Client: The target is the transcription regulator AsnC/Lrp ligand binding domain-containing protein, from Bacteria.
Target sequence: MVAAYVLIETVPGKNVKNVRGDILRIKGVKSAEYVTGPYDVVARIEAKDMTDITQIVAIKIQSIKGIAKTITLVVLT
Starting antibody Fv, heavy and light chains: VH: EVQLQQSGPELVKPGASVKISCKASGYISTNFFMNWVKQSHGKSLEWIGDIFWEQGVTSYNQKFKARATLTVDKSSSTAYMELRSLTSEDSAVYYCVKDNDGSYVYRSLEVWGTGTTVTVSS VL: DIVMTQSPASLAVSLGQRATISCRASKSVTILGINFLHWYQQKPGQPPKLLIYLASKLESGVPVRFSGSGSGTDFTLNIHPVEEEDVATYYCQHDIQLPYTFGSGTKLEIK

Folding the sequences together gives this model.
């Protein structure tokens, strides 16, 4: 099992709704919370390997309307 | 193996509601969605919505969102779909369908229930 | 919604011959080389059954005479050689975005 934290910046504007909820419907997402600071949501994901982590971020998370950019922080231990 | 046993046929009047049960057995992982699919005679399949087995998070096809409610009772391993305000257009076979639990990105409809025939009499 | 168009609506094929079923999506169902397209078989009086996932991968227990190909918007299901037990309706379906949608089906008969 491999884990990562994903820092998510949302698009400013009124059309961005429930990004946290949309993230929580993704298999492998263990938590997602709105946060203060330079990013808007922090999600924890767990998967079998790094290929799955990359696919969750690039395909599932990045496909959500209202996400501007992400940074993936892989857990080293 | 995973088996999905659905409740029996329903004969209902227009304007009524129906609640269909889907008892799941033999699953090992809870990392799956239970999906609901409508099949009308002579017509293609329509996806109604889904519910994440572990978390209870739902999604609905907008066509059904105002009238459908999906729930799960984990203690009895049973999923439910309630469909309200029935019309003759709702006469169909309804399936519960478990999607695959080994993937994070795709959701093939892996195991289909026995089907429940709903007939809305005029 | 993504519209899934299947052709033909029905076909009759002699035993041992090839059946070819087409599915076209109104929008690409491919992301990063992954085809979010699945095929189902429904025999008369039975629930549908998953045959092929991700356009080309056979579900466990499915005979190798079934094969799938395609990417983007155009996909094909091939059955070769066709056997009597293959009398069924075949559906394509995508899961790239909500709502998931199905093709209208292709009915295969033996001539």
């Amino acid at each position: 099992m491999v884990a990562a934290y994903v820092l998510i910046e949302t698009v400013p504007g009124k059309n961005v709704k429930n990004v946290r909820g949309d993230i929580l419907r993704i298999k492998g997402v263990k938590s997602a919370e709105y946060v203060t600071g330079p990013y808007d949501v922090v999600a924890r994901i767990e998967a079998k390997d790094m290929t799955d982590i990359t696919q969750i971020v690039a395909i599932k998370i990045q496909s959500i309307k209202g996400i501007a950019k992400t940074i993936t922080l892989v857990v080293l231990t | 193996e995973v088996q999905l046993q659905q409740s029996g046929p329903e004969l209902v009047k227009p304007g009524a509601s129906v609640k269909i049960s889907c008892k799941a057995s033999g699953y090992i992982s809870t990392n799956f969605f239970m999906n609901w699919v409508k099949q009308s005679h002579g017509k293609s399949l329509e996806w109604i919505g889904d519910i994440f087995w572990e978390q209870g998070v739902t999604s609905y096809n907008q066509k059904f969102k105002a009238r459908a409610t999906l729930t799960v009772d984990k203690s009895s391993s049973t999923a439910y779909m309630e469909l309200r305000s029935l019309t003759s257009e709702d006469s169909a076979v309804y399936y519960c369908v478990k999607d695959n639990d080994g993937s994070y990105v795709y959701r093939s409809l892996e195991v289909w229930g026995t089907g429940t025939t709903v007939t809305v009499s005029s | 919604d993504i519209v899934m168009t299947q052709s033909p609506a029905s076909l009759a094929v002699s035993l041992g011959q090839r059946a070819t079923i087409s599915c076209r999506a109104s929008k690409s169902v491919t992301i990063l080389g992954i085809n979010f397209l699945h095929w189902y078989q429904q025999k008369p009086g039975q629930p549908p059954k998953l045959l092929i996932y991700l356009a080309s991968k056979l579900e466990s227990g499915v005979p190798v005479r079934f094969s799938g190909s395609g990417s983007g918007t155009d996909f094909t299901l091939n059955i070769h050689p066709v056997e009597e037990e293959d009398v069924a309706t075949y559906y394509c379906q995508h899961d790239i975005q909500l709502p998931y949608t199905f093709g209208s089906g292709t009915k295969l008969e033996i001539k």
All structures and binding effects discussed here are computed, not measured. The first candidate carries heavy Y104W, in CDR-H3. How does it fare?

Consultant: It comes out far behind in the prediction, so the starting design stays the reference. Residues are numbered sequentially along each chain. In the reference, heavy Tyr104 lies against a broad patch of the target: Lys27, Gly28, Ala47, Lys48, Asp52 and Ile56. With Trp there, the model no longer settles on a reliable binding arrangement. Both side chains are aromatic, so aromaticity alone is evidently not enough; Trp's larger size may be the difficulty.

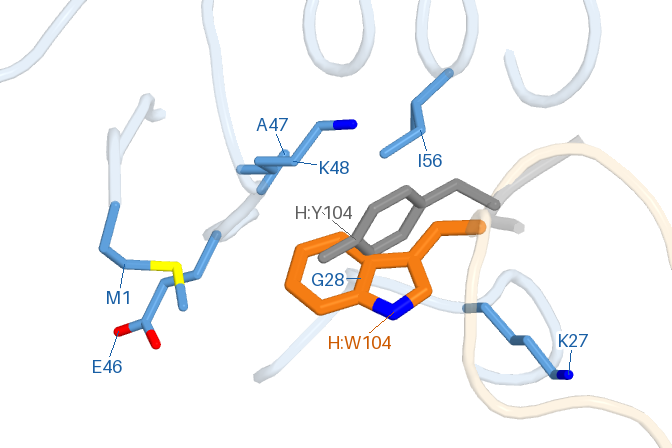
Heavy Y104W, with the old side chain in gray, the new one in orange and target residues in blue, including Lys27, Lys48 and Ile56. Each close-up shows one of several predicted models, with close polar atoms joined by dashes; only those that persist from model to model count as bonds in the text.

Client: On the light chain, the edit is I31F, in CDR-L1. What happens?

Consultant: The modelled interaction gets weaker, plainly though not drastically, and the edit is dropped. Light Ile31 makes apolar contact with the target's Ile59 in the reference. Phe is also apolar, yet the prediction offers no dependable pose for it. Lost greasiness cannot be the reason, so the bulkier ring may simply fit less well beside Ile59.

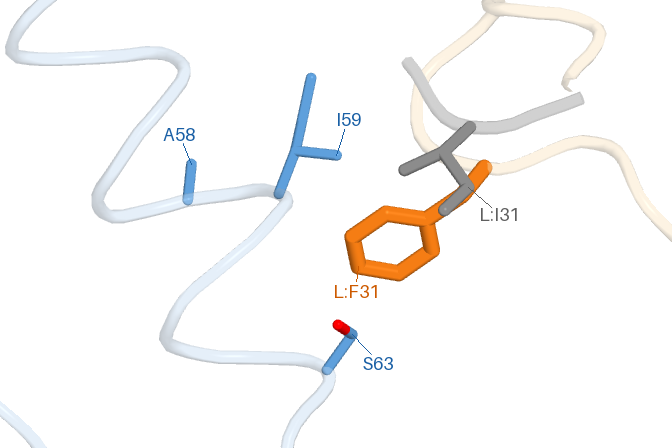
Light I31F beside the target's Ala58, Ile59 and Ser63.

Client: Back in CDR-H3, the next candidate has heavy S103Q. Where does it land?

Consultant: Far behind the reference, which remains the starting design. Heavy Ser103 only grazes the target's Lys27, so little direct contact is at stake. Even so, the variant has no trustworthy modelled pose. The contacts don't explain so large a drop.

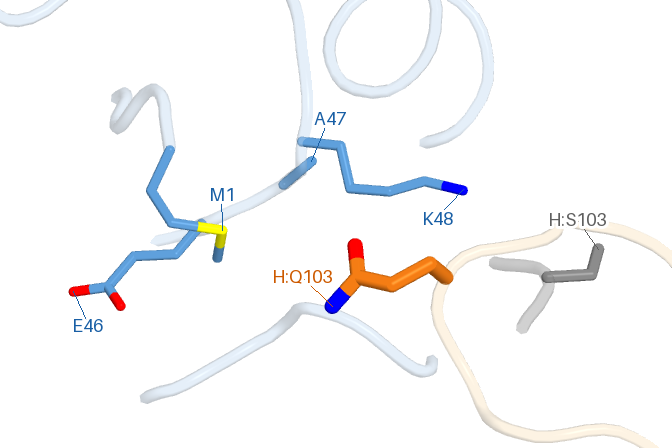
Heavy S103Q laid onto the reference's pose, near the target's Met1, Glu46, Ala47 and Lys48.

Client: In CDR-H1, the edit is heavy N31R. What does the prediction say?

Consultant: The modelled interaction gets much weaker, and the edit is not kept. Heavy Asn31 rests against the target's Lys27 in the reference, a neutral polar side chain beside a positive one. Arg brings a second positive charge to that spot, and the model finds no convincing placement for the variant. Repulsion between like charges is a likely contributor.

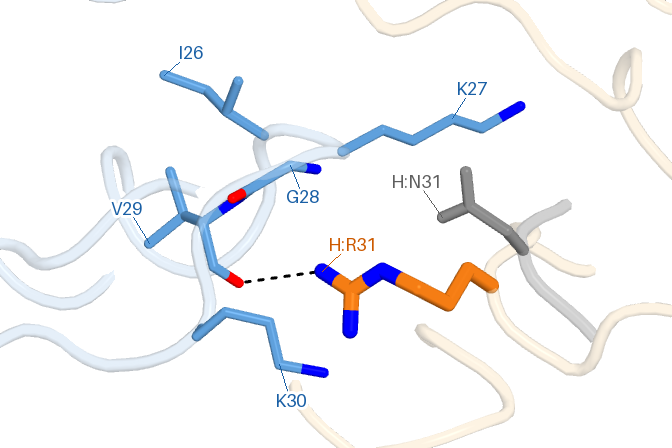
Heavy N31R near the target's Ile26, Lys27, Gly28, Val29 and Lys30.

Client: Heavy position 104 comes up again, this time as Y104E. How does that compare?

Consultant: It falls far behind in the prediction, and the reference is unchanged. The Tyr it replaces covers Lys27, Gly28, Ala47, Lys48, Asp52 and Ile56 on the target. For Glu, no reliable set of contacts emerges. A negative charge might appeal to the two lysines, but Glu lacks the broad aromatic surface that Tyr lays over the whole patch, and that loss probably matters more.

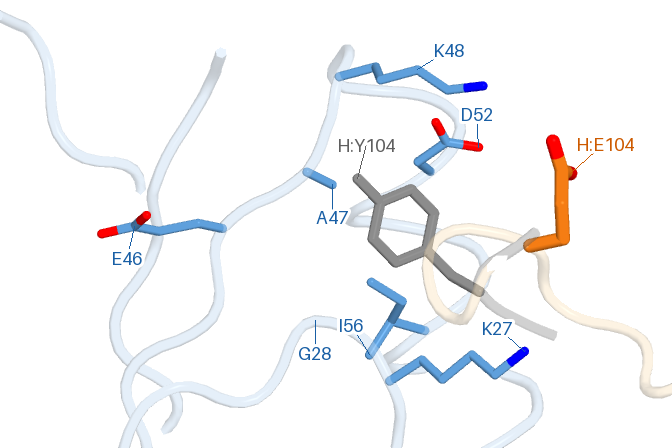
Heavy Y104E laid onto the reference's pose, with target residues including Lys27, Lys48, Asp52 and Ile56.

Client: The following candidate has heavy D101Y, also in CDR-H3. Ahead or behind?

Consultant: Well behind in the prediction, so it goes no further. Heavy Asp101 has only a marginal contact with the target's Lys27, and the Tyr variant yields no pose worth trusting. One plausible factor is the loss of a negative charge in the neighbourhood of a positive lysine, though such a slight contact cannot account for the whole drop with any certainty.

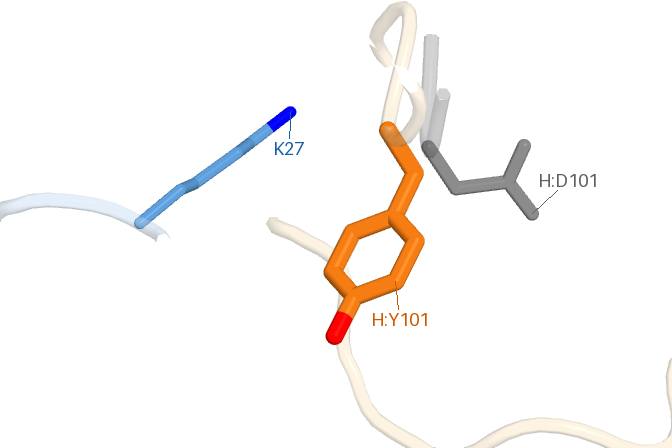
Heavy D101Y laid onto the reference's pose, near the target's Lys27.

Client: And heavy Y104R, with a positive charge at position 104?

Consultant: The modelled interaction again gets much weaker, and the starting design is still the reference. Tyr's wide contact, from Lys27 across to Ile56, is replaced by a long charged chain for which the model gives no settled position. Arg gives up the aromatic surface and also puts positive charge near the target's Lys27 and Lys48, which probably repel it.

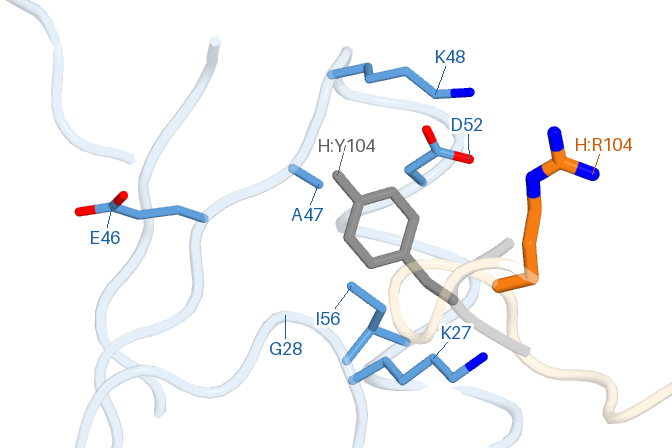
Heavy Y104R laid onto the reference's pose, with target residues including Lys27, Lys48, Asp52 and Ile56.

Client: On the light chain, the edit is F36E, in CDR-L1. What is the result?

Consultant: This candidate comes out far behind, and the edit is discarded. In the reference, light Phe36 sits against the target's Ile59, one apolar side chain on another. The prediction cannot place the Glu variant with any confidence. A charged side chain is a poor partner for isoleucine, which likely explains at least part of the loss.

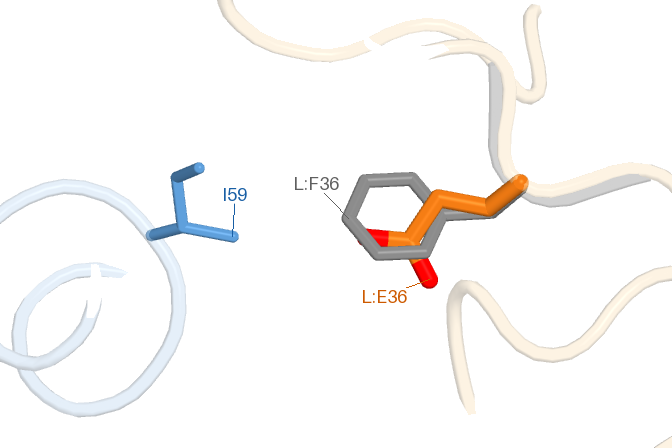
Light F36E laid onto the reference's pose, near the target's Ile59.

Client: Heavy position 103 returns as S103V. Does an apolar side chain change the picture?

Consultant: No: it too lands far behind in the prediction, and the reference holds. Ser103 touches the target's Lys27 only lightly, and the Val variant has no dependable modelled pose. Polar Gln and apolar Val both fail here by a wide margin, so polarity alone doesn't account for it. Both are larger than Ser, which may count against them.

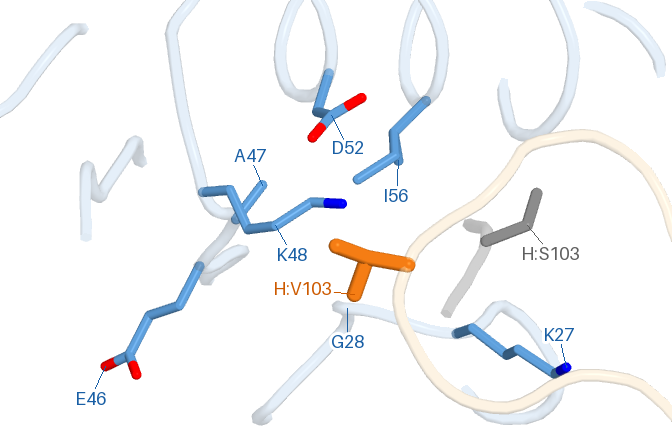
Heavy S103V laid onto the reference's pose, with target residues including Lys27, Ala47, Lys48 and Ile56.

Client: What about the smallest option there, heavy S103G?

Consultant: The modelled interaction is much weaker once more, and the edit is not carried forward. Gly removes the side chain altogether, yet the model still reaches no firm binding arrangement. That undercuts size as a full explanation: larger and smaller replacements both lose. The faint contact with Lys27 doesn't reveal why Ser is preferred.

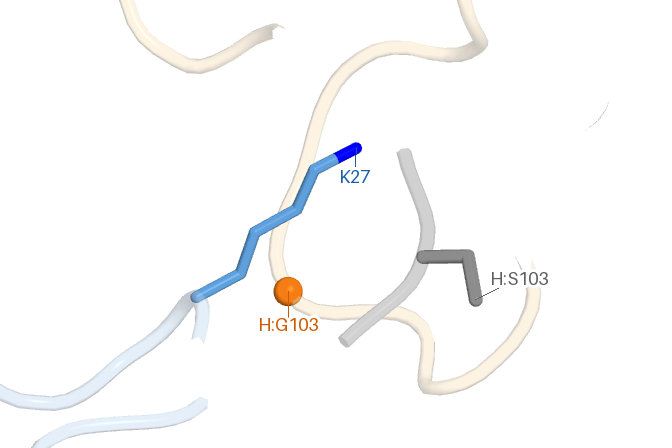
Heavy S103G laid onto the reference's pose, near the target's Lys27.

Client: Moving to CDR-H2, the edit is heavy F52K. How does it do?

Consultant: It comes out far ahead in the prediction and becomes the new reference. Heavy Phe52 has no lasting contact with the target. Lys52, by contrast, uses its side chain to hydrogen-bond to the target's backbone at Leu24, Ile26 and Val29. Elsewhere, heavy Asn100 gains a hydrogen bond to the target's Lys27, while light Phe36 loses its contact with Ile59. The likely benefit is that a long, polar side chain can satisfy backbone groups that an apolar ring cannot.

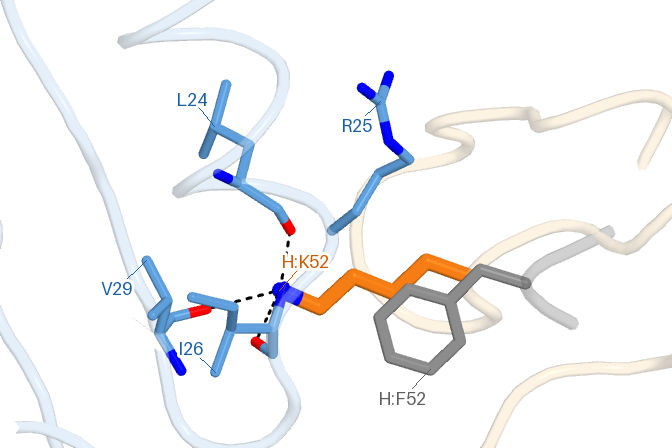
Heavy F52K near the target's Leu24, Arg25, Ile26 and Val29.

Client: With Lys52 in place, the next edit is heavy F32W, in CDR-H1. What does it do?

Consultant: It roughly ties with the reference in the prediction, so it is not adopted. Phe32 skims the target's Lys27, and Trp32 does the same. Heavy Gln55 picks up a side-chain hydrogen bond to the backbone of the target's Val29, but with no visible gain overall. Swapping one aromatic side chain for another probably changes little where the contact is this slight.

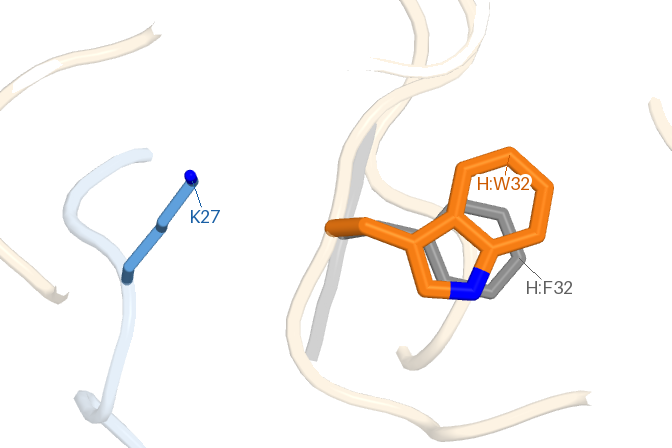
Heavy F32W near the target's Lys27.

Client: In CDR-H3, the edit is heavy V105A. Where does that leave the design?

Consultant: Far behind in the prediction, so the design with Lys52 remains the reference. There, heavy Val105 packs against the target's Gln55, Ile59 and Lys60, and its backbone hydrogen-bonds to Lys60. Ala105 keeps that backbone bond and the contact with Gln55 but loses the packing on Ile59 and Lys60. The smaller side chain probably offers too little apolar surface.

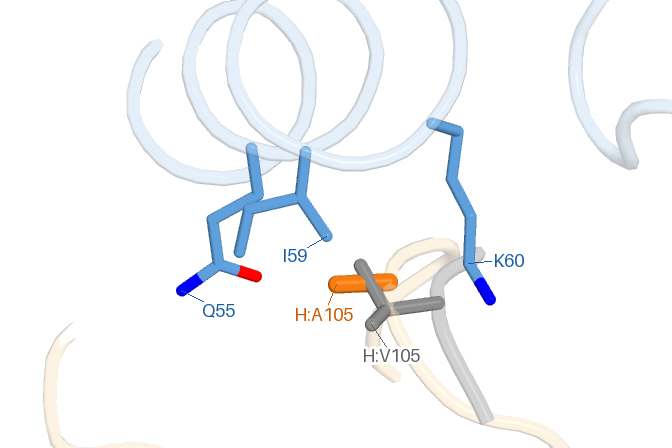
Heavy V105A near the target's Gln55, Ile59 and Lys60.

Client: Close by in the same loop, the edit is heavy Y106H. What is its effect?

Consultant: The modelled interaction gets stronger, by a clear but not dramatic step, and His106 joins Lys52 in the new reference. Tyr106 brushes the target's Lys27; at His106, the binder's backbone hydrogen-bonds to that lysine. Light Phe36 regains its contact with Ile59, whereas heavy Asn100 loses its recently gained hydrogen bond to Lys27. Since the new bond at 106 comes from the backbone, histidine's own chemistry is not its direct source; the smaller side chain may help the loop settle.

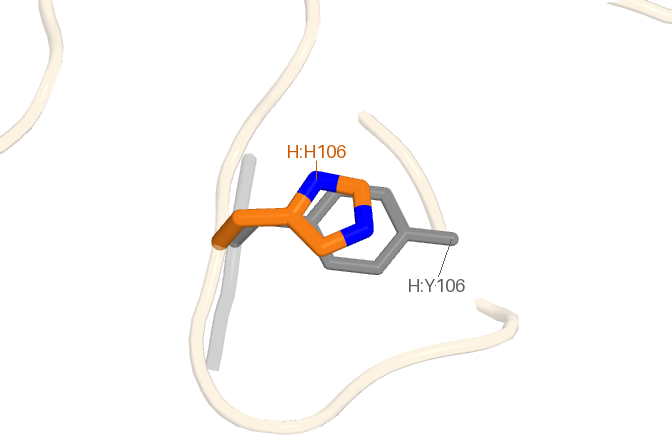
Heavy Y106H, with no target residue close enough to be drawn.

Client: Still in CDR-H3, what comes of heavy G102A?

Consultant: It is about level with the reference in the prediction, and is left out. Gly102 has a glancing contact with the target's Lys48, and Ala102 makes a backbone hydrogen bond to it. At the same time, heavy Tyr104 gives up its packing on that same lysine. The gain and the loss may roughly cancel.

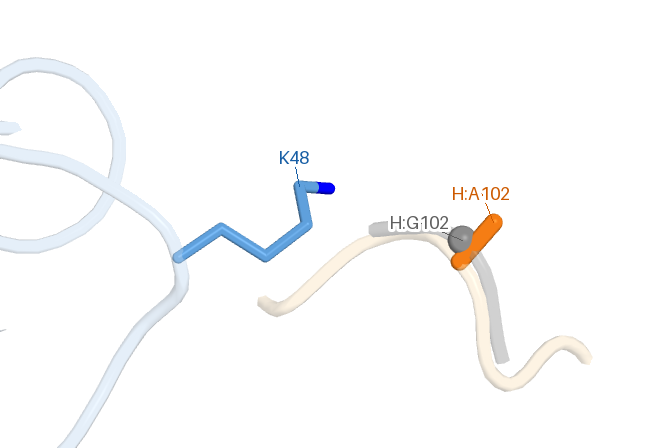
Heavy G102A near the target's Lys48.

Client: Position 104 is edited again on this reference, as heavy Y104S. How does it compare?

Consultant: It comes out behind, by a plain margin, and the reference keeps its Tyr. That Tyr packs across Lys27, Gly28, Ala47, Lys48, Asp52 and Ile56, and its side chain also hydrogen-bonds to the backbone of Lys48. Ser104 retains packing only on Ile56 and forms hydrogen bonds to Asp52 through both backbone and side chain. Heavy Val105 shifts from Ile59 to Ile56, and light Ile34 gains contact with the target's Gln55. These new contacts apparently don't make up for the lost aromatic surface.

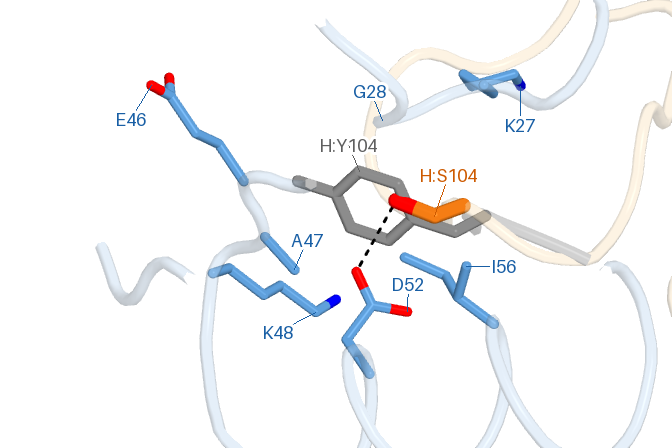
Heavy Y104S, with target residues including Lys27, Lys48, Asp52 and Ile56.

Client: In CDR-H2, the edit is heavy S59G. What does the prediction show?

Consultant: The candidate comes out ahead, again by a clear step, and replaces the reference. Ser59 hydrogen-bonds to the target's Arg25, while Gly59 scarcely meets it. In exchange, heavy Asp50 forms a salt bridge with Arg25 and heavy Val57 gains packing on Leu24. One less favourable change is that heavy Arg107 now lies near Arg25, positive beside positive. Removing the small polar side chain may make room for the stronger charge pairing.

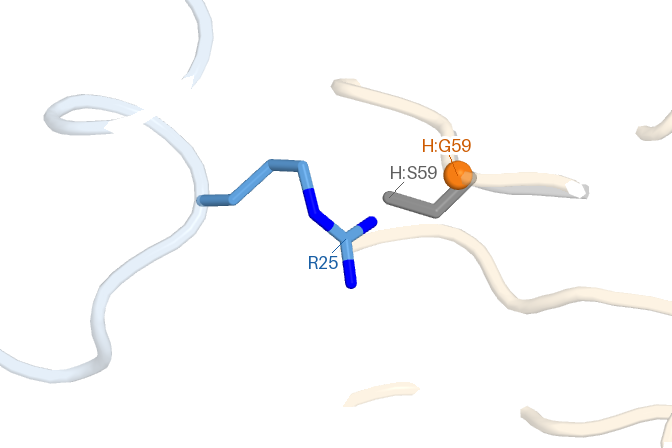
Heavy S59G near the target's Arg25.

Client: Which design is the overall best, and what does this target want from a binder?

Consultant: The best is the last reference, carrying heavy F52K, Y106H and S59G, and it is predicted to be far ahead of the starting design.
Best design, heavy and light chains: VH: EVQLQQSGPELVKPGASVKISCKASGYISTNFFMNWVKQSHGKSLEWIGDIKWEQGVTGYNQKFKARATLTVDKSSSTAYMELRSLTSEDSAVYYCVKDNDGSYVHRSLEVWGTGTTVTVSS VL: DIVMTQSPASLAVSLGQRATISCRASKSVTILGINFLHWYQQKPGQPPKLLIYLASKLESGVPVRFSGSGSGTDFTLNIHPVEEEDVATYYCQHDIQLPYTFGSGTKLEIK

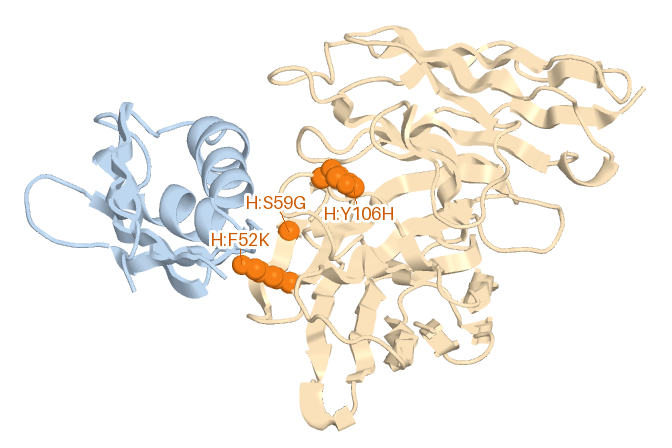
The whole final complex, with the target in pale blue, the binder in pale orange and the side chains that differ from the start as orange spheres.

Consultant: The predictions favor a heavy chain that does most of the work, with a small apolar contribution from the light chain. At heavy 52, they favor a long, polar, positively charged side chain: Lys reaches backbone groups at Leu24, Ile26 and Val29 that Phe leaves unused. Around Arg25, they favor negative charge, supplied by heavy Asp50, with a small residue at 59. Gly does better than Ser there, though why is an inference.

Heavy 104 calls for Tyr. Trp, Glu, Arg and Ser all fall behind, so neither a larger ring nor a charged or small polar side chain substitutes for it. At heavy 105, Val's apolar bulk is favored over Ala, even though the backbone bond to Lys60 survives the swap. His is favored over Tyr at 106, for less certain reasons.

Near Lys27, added positive charge looks risky: heavy N31R does badly, and Asp101 is better left alone than changed to Tyr. Heavy Arg107 sits close to both Arg25 and Lys27 in the final model, a possible weak point that no candidate tests. Ser103 is best kept, since Gln, Val and Gly all lose heavily, although the contacts don't show why. Heavy 32 and 102 tolerate the single edits tried, without benefit.

On the light chain, Ile59 favors apolar neighbours: Ile rather than Phe at 31, and Phe rather than Glu at 36. The Phe36 contact is not indispensable, though, because it is absent in the model when F52K first moves far ahead.